Side-chain changes in a nanobody modelled against PTS sugar transporter subunit IIA

The target is PTS sugar transporter subunit IIA from Oscillospiraceae: MLNFMSKQIEIASPVSGTVVNLDQVNDAVFSGRSVGDGCAVIPEDPLICAPCDGKIIQIIETNHAFCILSDDGLEILVHIGLDTVQLKGEGFSRLKEEGEQVKTGDPVMKVDFSYLRQRGKEIVTPVLITNMDQVALMKIFKGKVRTAERLIKVKMK

The starting binder is a nanobody (VHH), numbered sequentially along its chain: QVQLQESGGGLVQAGGSLRLSCAASGRTSGITRMGWYRQAPGKERELVATINRVLLATYADSVRGRFTIARDNAKNTVYLQMNSLNPEDTAVYYCNARQYRKEGDGYDDYWGQGTQVTVSS

Predicted complex (target, then binder):
């Protein structure tokens, strides 16, 4: 008997940490879903990794965010900390370049979270689908998560 | 391909406001940047404002403080709120979308048909 094992698209956590609902993120741009929908992770590891297989289509010049176009057509944005554009790249070390193909778990950015905290930045890291018009159903897995462990399950429209 | 549909232009008195909208449709995955350019008669097309997927905006010096660009990623739509308009803002305003190529390197730029903004003194 074939269960309709429809290809469930999984977005992995870019980092080990604790999953947080976007409503708890202290930034109205994220909690209001202006950028996209998903969740956030409070990181416990300095390596921020690719949350999916795909192509890096953008790394912000200040290195605090990157976006991957997944092989399944989802645009996945990882925003490292809050208000971290203000650090102007300090505390971030780029490990990949725009246009590179990646696999889930590949390191993309190394982050000095102690430095971010010293500069007064919250380190909670939104993980968002920015093209939610493509998504029929989304489930977020709560609790503790490891890098590359499933974080968000998606059914496409 | 990407299609851009602009709206919101028109005639307005100096000191007035207008809000432009541009919706992208078609194969919209990979659009990294959207923006507005303008072209007055006899002049070159010039940048007005851009906005990326993390809602970071840039502005031409001539519009900074008066115009605000906004973007709704889920709708692939960009807006331009134009306040304190003066006659020098009179131009055709063009929506632009930059899409990273899925195959190969680089990007493609897509343009709307333009919408006329006329500011009378």
């Amino acid at each position: 008997m074939l269960n309709f094992m429809s290809k469930q698209i999984e977005i992995a956590s870019p980092v080990s940490g604790t999953v947080v609902n976007l409503d708890q993120v202290n930034d109205a741009v994220f909690s209001g879903r202006s950028v996209g929908d998903g969740c956030a992770v409070i990181p416990e590891d300095p390596l921020i990794c690719a949350p999916c297989d795909g192509k890096i289509i953008q790394i912000i010049e200040t290195n605090h965010a990157f976006c991957i176009l997944s092989d399944d057509g989802l645009e996945i944005l990882v925003h490292i900390g809050l208000d971290t554009v203000q650090l102007k790249g300090e505390g971030f070390s780029r490990l990949k370049e725009e246009g590179e193909q990646v696999k889930t778990g590949d390191p993309v950015m190394k982050v000095d979270f102690s430095y971010l905290r010293q500069r007064g930045k919250e380190i909670v890291t939104p993980v968002l689908i920015t093209n939610m018009d493509q998504v029929a159903l989304m489930k977020i897995f709560k609790g503790k998560v490891r890098t590359a462990e499933r974080l968000i399950k998606v059914k496409m429209k | 391909q990407v299609q851009l549909q602009e709206s919101g232009g028109g005639l307005v008195q100096a000191g007035g406001s207008l809000r432009l909208s541009c919706a992208a449709s078609g194969r919209t995955s990979g659009i990294t940047r959207m923006g507005w350019y303008r072209q007055a008669p006899g002049k070159e097309r010039e940048l007005v404002a851009t906005i990326n997927r993390v809602l970071l905006a840039t502005y031409a010096d001539s519009v900074r403080g008066r115009f605000t660009i906004a973007r709704d990623n889920a709708k692939n739509t960009v807006y331009l709120q134009m306040n304190s308009l003066n006659p020098e803002d009179t131009a055709v305003y063009y929506c632009n979308a930059r899409q990273y190529r899925k195959e190969g390197d680089g990007y493609d730029d897509y343009w709307g048909q333009g919408t006329q903004v006329t500011v009378s003194s």

All structures and all gains or losses in binding described here are computed predictions, and none has been measured.

The first mutant, G30N in CDR1, underperforms the starting design in silico. Asparagine adds a polar side chain and restricts the backbone more than glycine does. Neither design can be placed reliably on the target, however, so no contact explains the result, and Gly30 is kept.

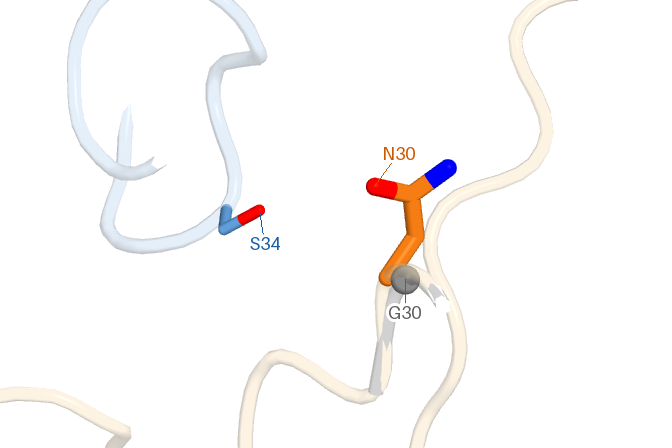
G30N near target Ser34, with the old binder laid onto the new pose, the old residue in gray, the new one in orange and the target in blue. Here and below, any dashes link polar atoms that lie close in one sampled model; a bond that most other predictions lack is treated as absent in the text.

In CDR2, V54S is predicted to be damaging relative to the starting design. The change exchanges a branched hydrophobic side chain for a small hydroxyl-bearing one. Loss of nonpolar surface is a possible cause, but the binding mode is uncertain both before and after.

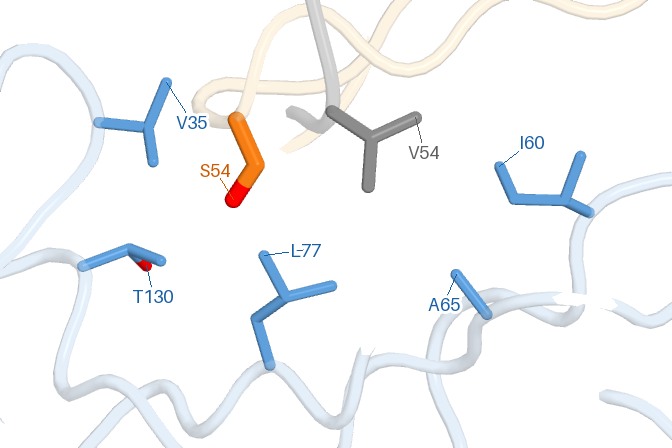
V54S with target Val35, Ile60, Ala65, Leu77 and Thr130.

The CDR1 mutant S29K also underperforms in silico, leaving the starting design as the running best. Lysine puts a long, flexible, positively charged chain in place of a short neutral one. The nanobody still has no dependable orientation on the target, so the reason remains open.

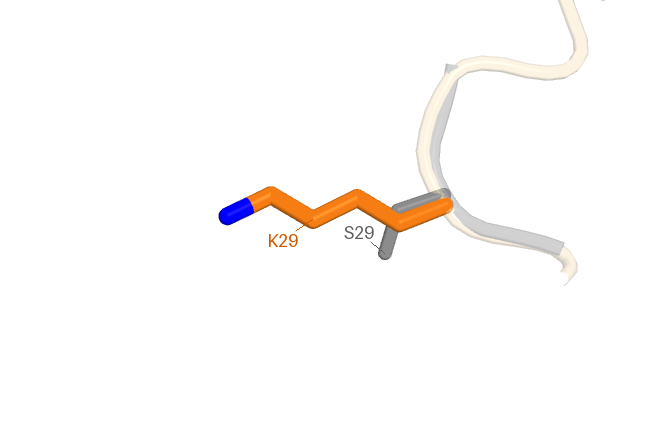
S29K, with the old binder superimposed on the new pose and no target residue near enough to draw.

At the same position, S29P is predicted to be advantageous and becomes the running best. The complex now has a credible pose, in which binder Pro29 lightly brushes target Leu69, Gly73, Glu75 and Asn131. Such marginal contacts seem unlikely to account for the gain alone. Proline restricts its own backbone, as neither serine nor lysine does, and may hold CDR1 in a shape that suits the target.

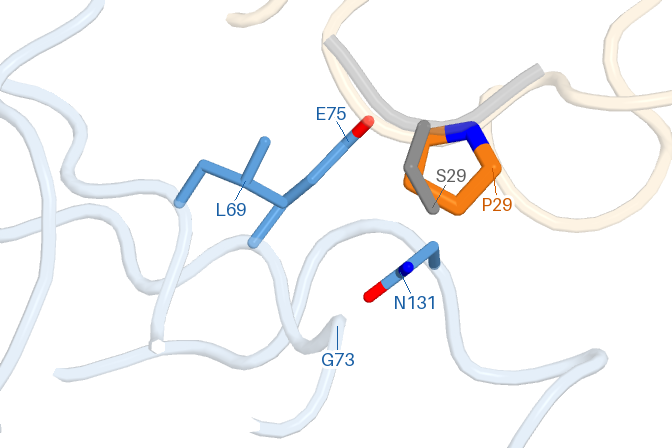
S29P with target Leu69, Gly73, Glu75 and Asn131.

Added to S29P, the CDR2 change N52E is predicted to stabilize the complex greatly, and it is carried forward. Binder Asn52 only grazes target Gln58 and Ile60, whereas Glu52 forms a hydrogen bond with Gln58. Glutamate is longer by one methylene group, and its carboxylate is a good acceptor for a glutamine amide. The extra reach plausibly turns a loose approach into a defined polar interaction.

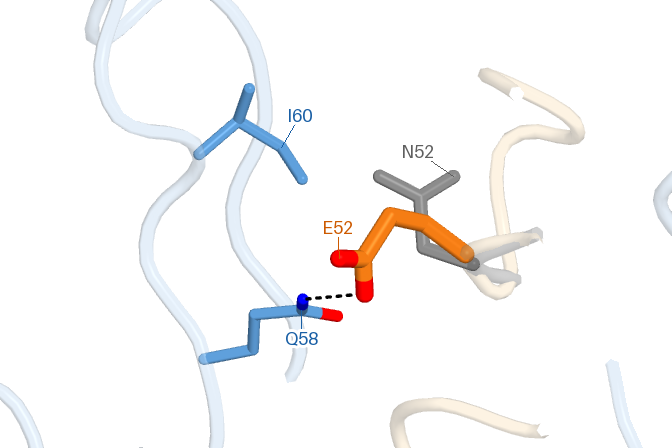
N52E beside target Gln58 and Ile60.

Against the running best, now S29P/N52E, the CDR1 mutant T32S underperforms in silico. Binder Thr32 rests against target Ile57 and Gln58, but serine, which keeps the hydroxyl and lacks the methyl group, scarcely reaches them. Binder Tyr100 also loses its packing against target Glu98. The methyl group appears to fill useful space and may help to seat the neighbouring loop.

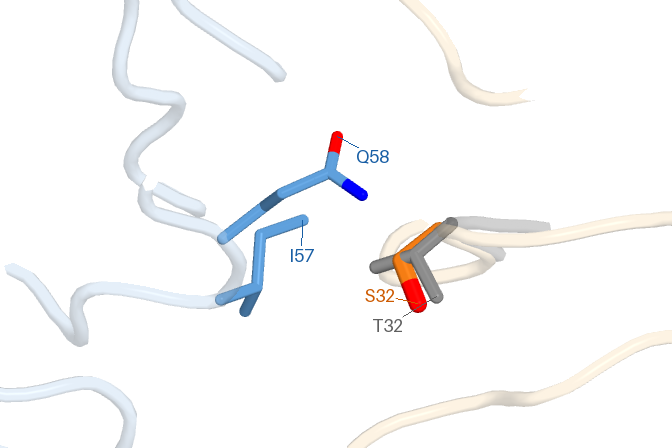
T32S next to target Ile57 and Gln58.

Y100G, in CDR3, is predicted to destabilize the complex. Binder Tyr100 lies across target Lys55, Ile57, Glu98 and Gly99, while glycine makes no lasting contact. The backbone hydrogen bond from binder Lys102 to target Lys55 disappears as well. The cost probably combines the loss of a broad aromatic surface with greater freedom in the loop.

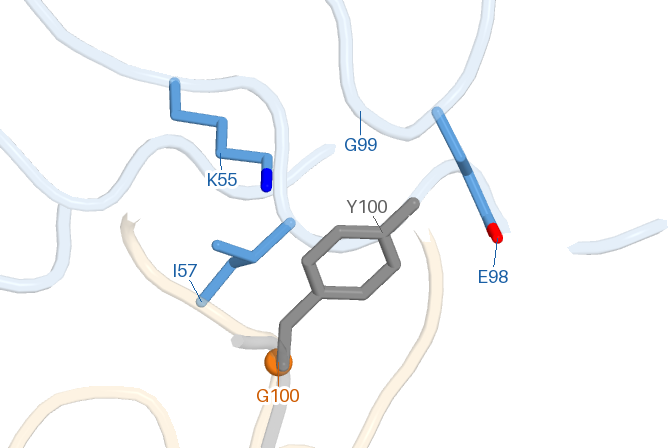
Y100G with target Lys55, Ile57, Glu98 and Gly99.

The CDR2 mutant V54F underperforms the running best in silico. Binder Val54 sits against the hydrophobic target residues Ile60 and Leu77, and phenylalanine keeps both contacts while extending to Gln58. Elsewhere, binder Asn76 gains a hydrogen bond to target Asp133, but binder Tyr100 no longer packs against target Glu98. These shifts suggest that the ring is accommodated by displacing the nanobody. Taken with V54S, the result points to a preference for a compact hydrophobic residue.

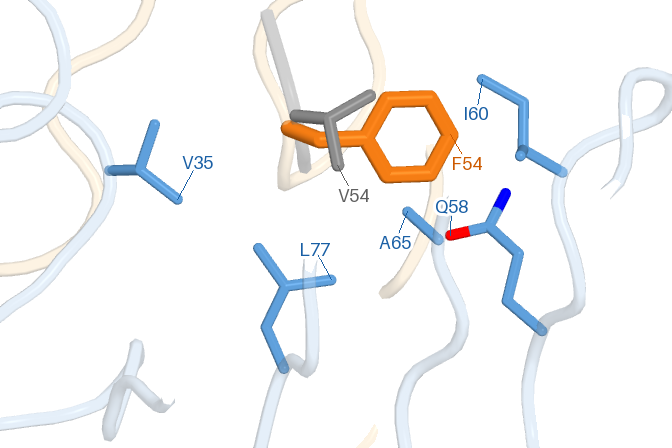
V54F among target Val35, Gln58, Ile60, Ala65 and Leu77.

E103T, in CDR3, is predicted to be tolerated, with no clear gain, so the running best is unchanged. Glutamate and threonine alike make only glancing contact with target Lys55. Although binder Glu103 is opposite in charge to that lysine, the two form no salt bridge in the model, which may be why removing the charge matters little.

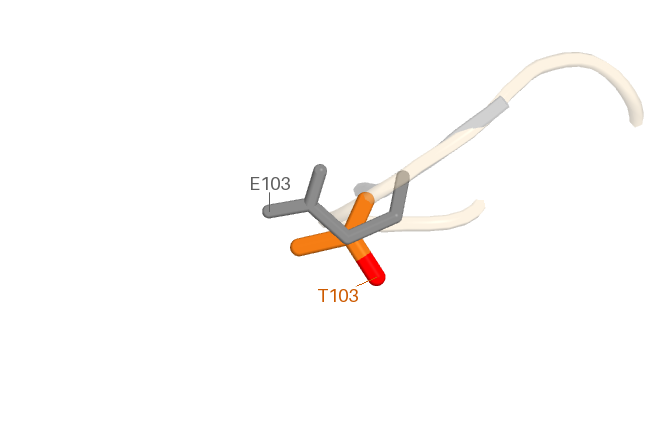
E103T, with no target residue close enough to be shown.

The neighbouring change K102N is likewise neutral in silico and is not retained. Binder residue 102 bonds to target Lys55 through its backbone, and asparagine preserves this hydrogen bond, as expected of an interaction that does not use the side chain. The backbone bond from binder Gly104 to the same lysine is lost, without an evident net penalty.

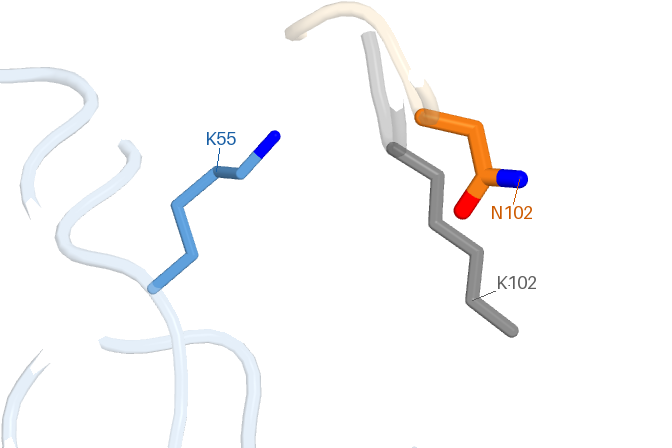
K102N beside target Lys55.

In CDR1, T28G is predicted to be damaging. Binder Thr28 only skims target Glu75, and glycine has no persistent contact, although the adjacent Pro29 now settles more closely against target Leu69 and Glu75. The contacts do not readily explain the outcome. One possibility is that glycine loosens a loop that benefits from restraint at this point.

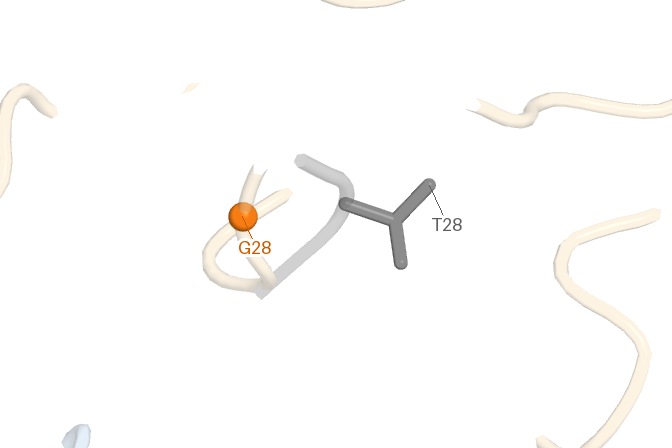
T28G, with the old binder overlaid on the new pose and no target residue within drawing distance.

Shortening a CDR2 side chain through L55V is predicted to destabilize the complex. Binder Leu55 packs against target Ser34 and Val35, whereas valine makes only faint contact with target Val29 and Val35. Binder Asn73 gains packing against target Val35, but this does not compensate. Both side chains are hydrophobic, so the longer reach of leucine is the likely difference.

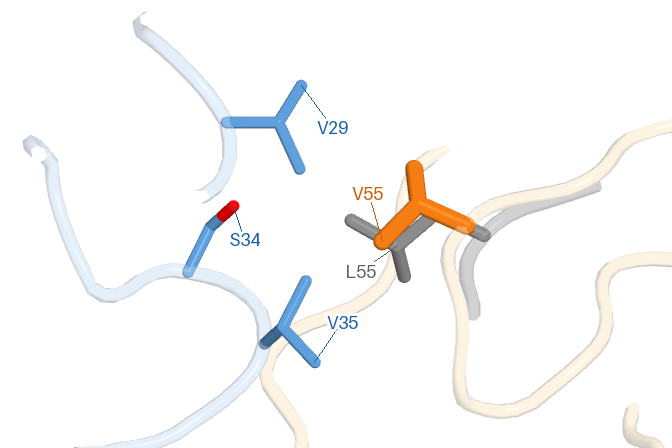
L55V with target Val29, Ser34 and Val35.

One position along CDR2, L56F underperforms in silico. Binder Leu56 makes a hydrophobic contact with target Val85, while phenylalanine finds no stable partner on the target. A hydrogen bond from binder Asn76 to target Asp133 appears, as in V54F, and again fails to rescue the mutant. The flat, bulky ring presumably cannot occupy the space that suits the branched leucine.

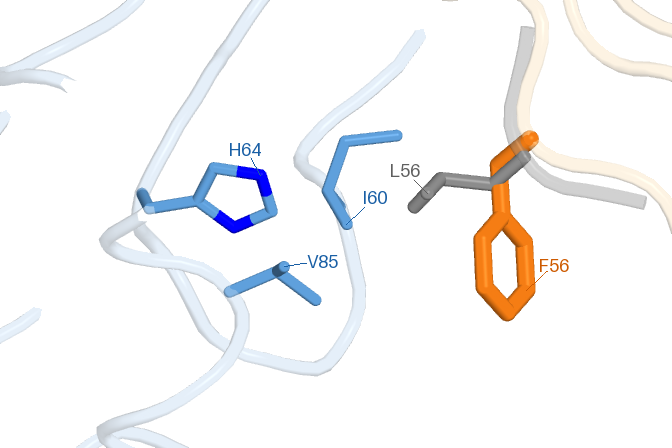
L56F with target Ile60, His64 and Val85.

The charge reversal E52K in CDR2 is predicted to be damaging, and Glu52 stays. Lysine gives up the hydrogen bond to target Gln58 and instead forms a salt bridge with target Glu61. A new ion pair need not be a net gain, since it can carry the costs of shedding water and ordering a flexible chain. Of the three residues examined here, the favored one is the only one that hydrogen bonds to Gln58, which suggests that this partner matters most.

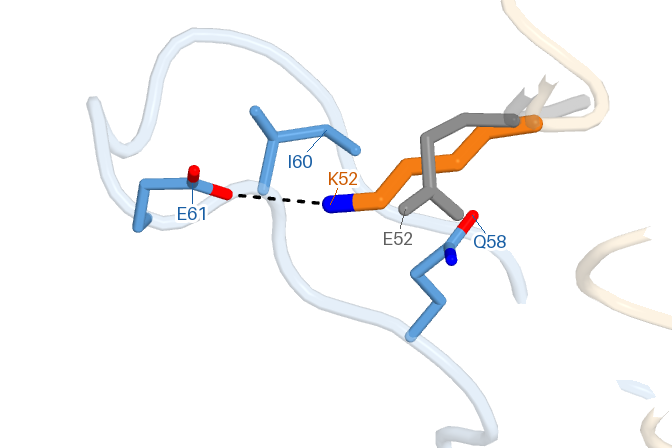
E52K with target Gln58, Ile60 and Glu61.

R53K, also in CDR2, outperforms the running best in silico and is adopted. Binder Arg53 packs against target Glu75 and Thr130, with a salt bridge to the former and a hydrogen bond to the latter. Lysine keeps the packing and the salt bridge but drops the hydrogen bond, so the contacts alone do not explain the gain. Its smaller charged group may fit more easily than the broad guanidinium of arginine.

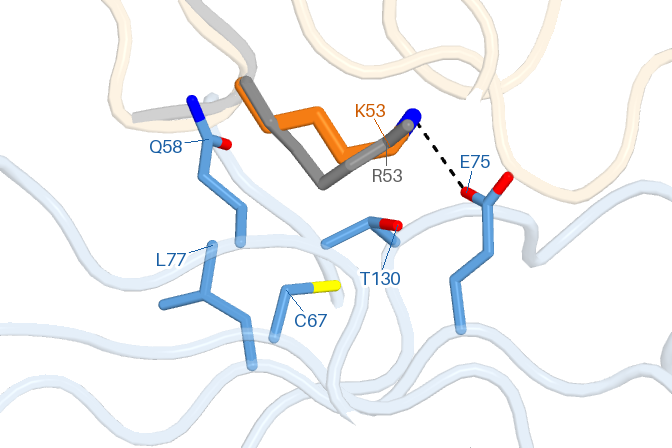
R53K among target Gln58, Cys67, Glu75, Leu77 and Thr130.

The best design overall is S29P/N52E/R53K, which far outperforms the starting nanobody in silico and has a confidently modelled interface. Its sequence is: QVQLQESGGGLVQAGGSLRLSCAASGRTPGITRMGWYRQAPGKERELVATIEKVLLATYADSVRGRFTIARDNAKNTVYLQMNSLNPEDTAVYYCNARQYRKEGDGYDDYWGQGTQVTVSS

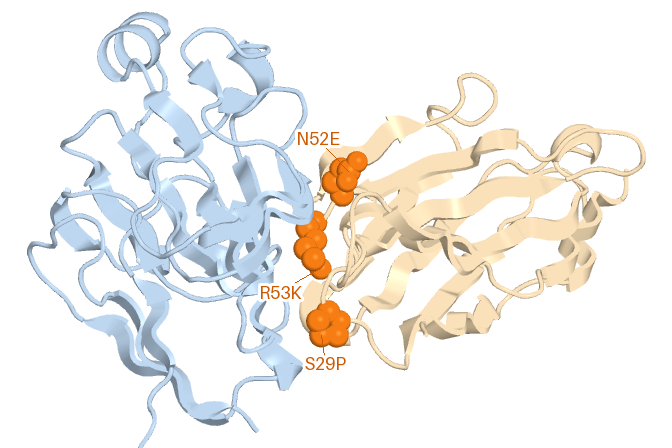
The whole final complex, with the target in pale blue, the binder in pale orange and the side chains changed by S29P/N52E/R53K as orange spheres.

Against this target, the predictions favor a CDR2 that joins two charged residues to a run of aliphatic ones. Glutamate at binder position 52 accepts a hydrogen bond from target Gln58, and lysine at 53 pairs with target Glu75 while resting on Thr130. A compact valine at 54 suits target Ile60 and Leu77, leucine at 55 reaches target Ser34 and Val35, and leucine at 56 meets target Val85. Framework Asn73 of the binder, which is not varied, adds a hydrogen bond to the backbone of target Val35 and packing against Thr130.

In CDR1, the favored residues are Thr28 and Pro29, possibly for loop shape, Gly30, whose backbone bonds to target Glu75, and Thr32, which packs against target Ile57 and Gln58. In CDR3, Tyr100 supplies broad aromatic packing, and the backbones of Arg101, Lys102 and Gly104 bond to target Lys55. Binder Tyr107, also unvaried, hydrogen bonds to target Glu98 and the backbone of Ile57. Positions 102 and 103 tolerate the neutral polar replacements tried.

The predictions argue against trimming the binder side chains at 28, 32, 55 or 100, placing phenylalanine at 54 or 56, and introducing serine at 54, asparagine at 30 or lysine at 29 or 52. They favor side chains whose length and shape match their site over changes that merely add a contact.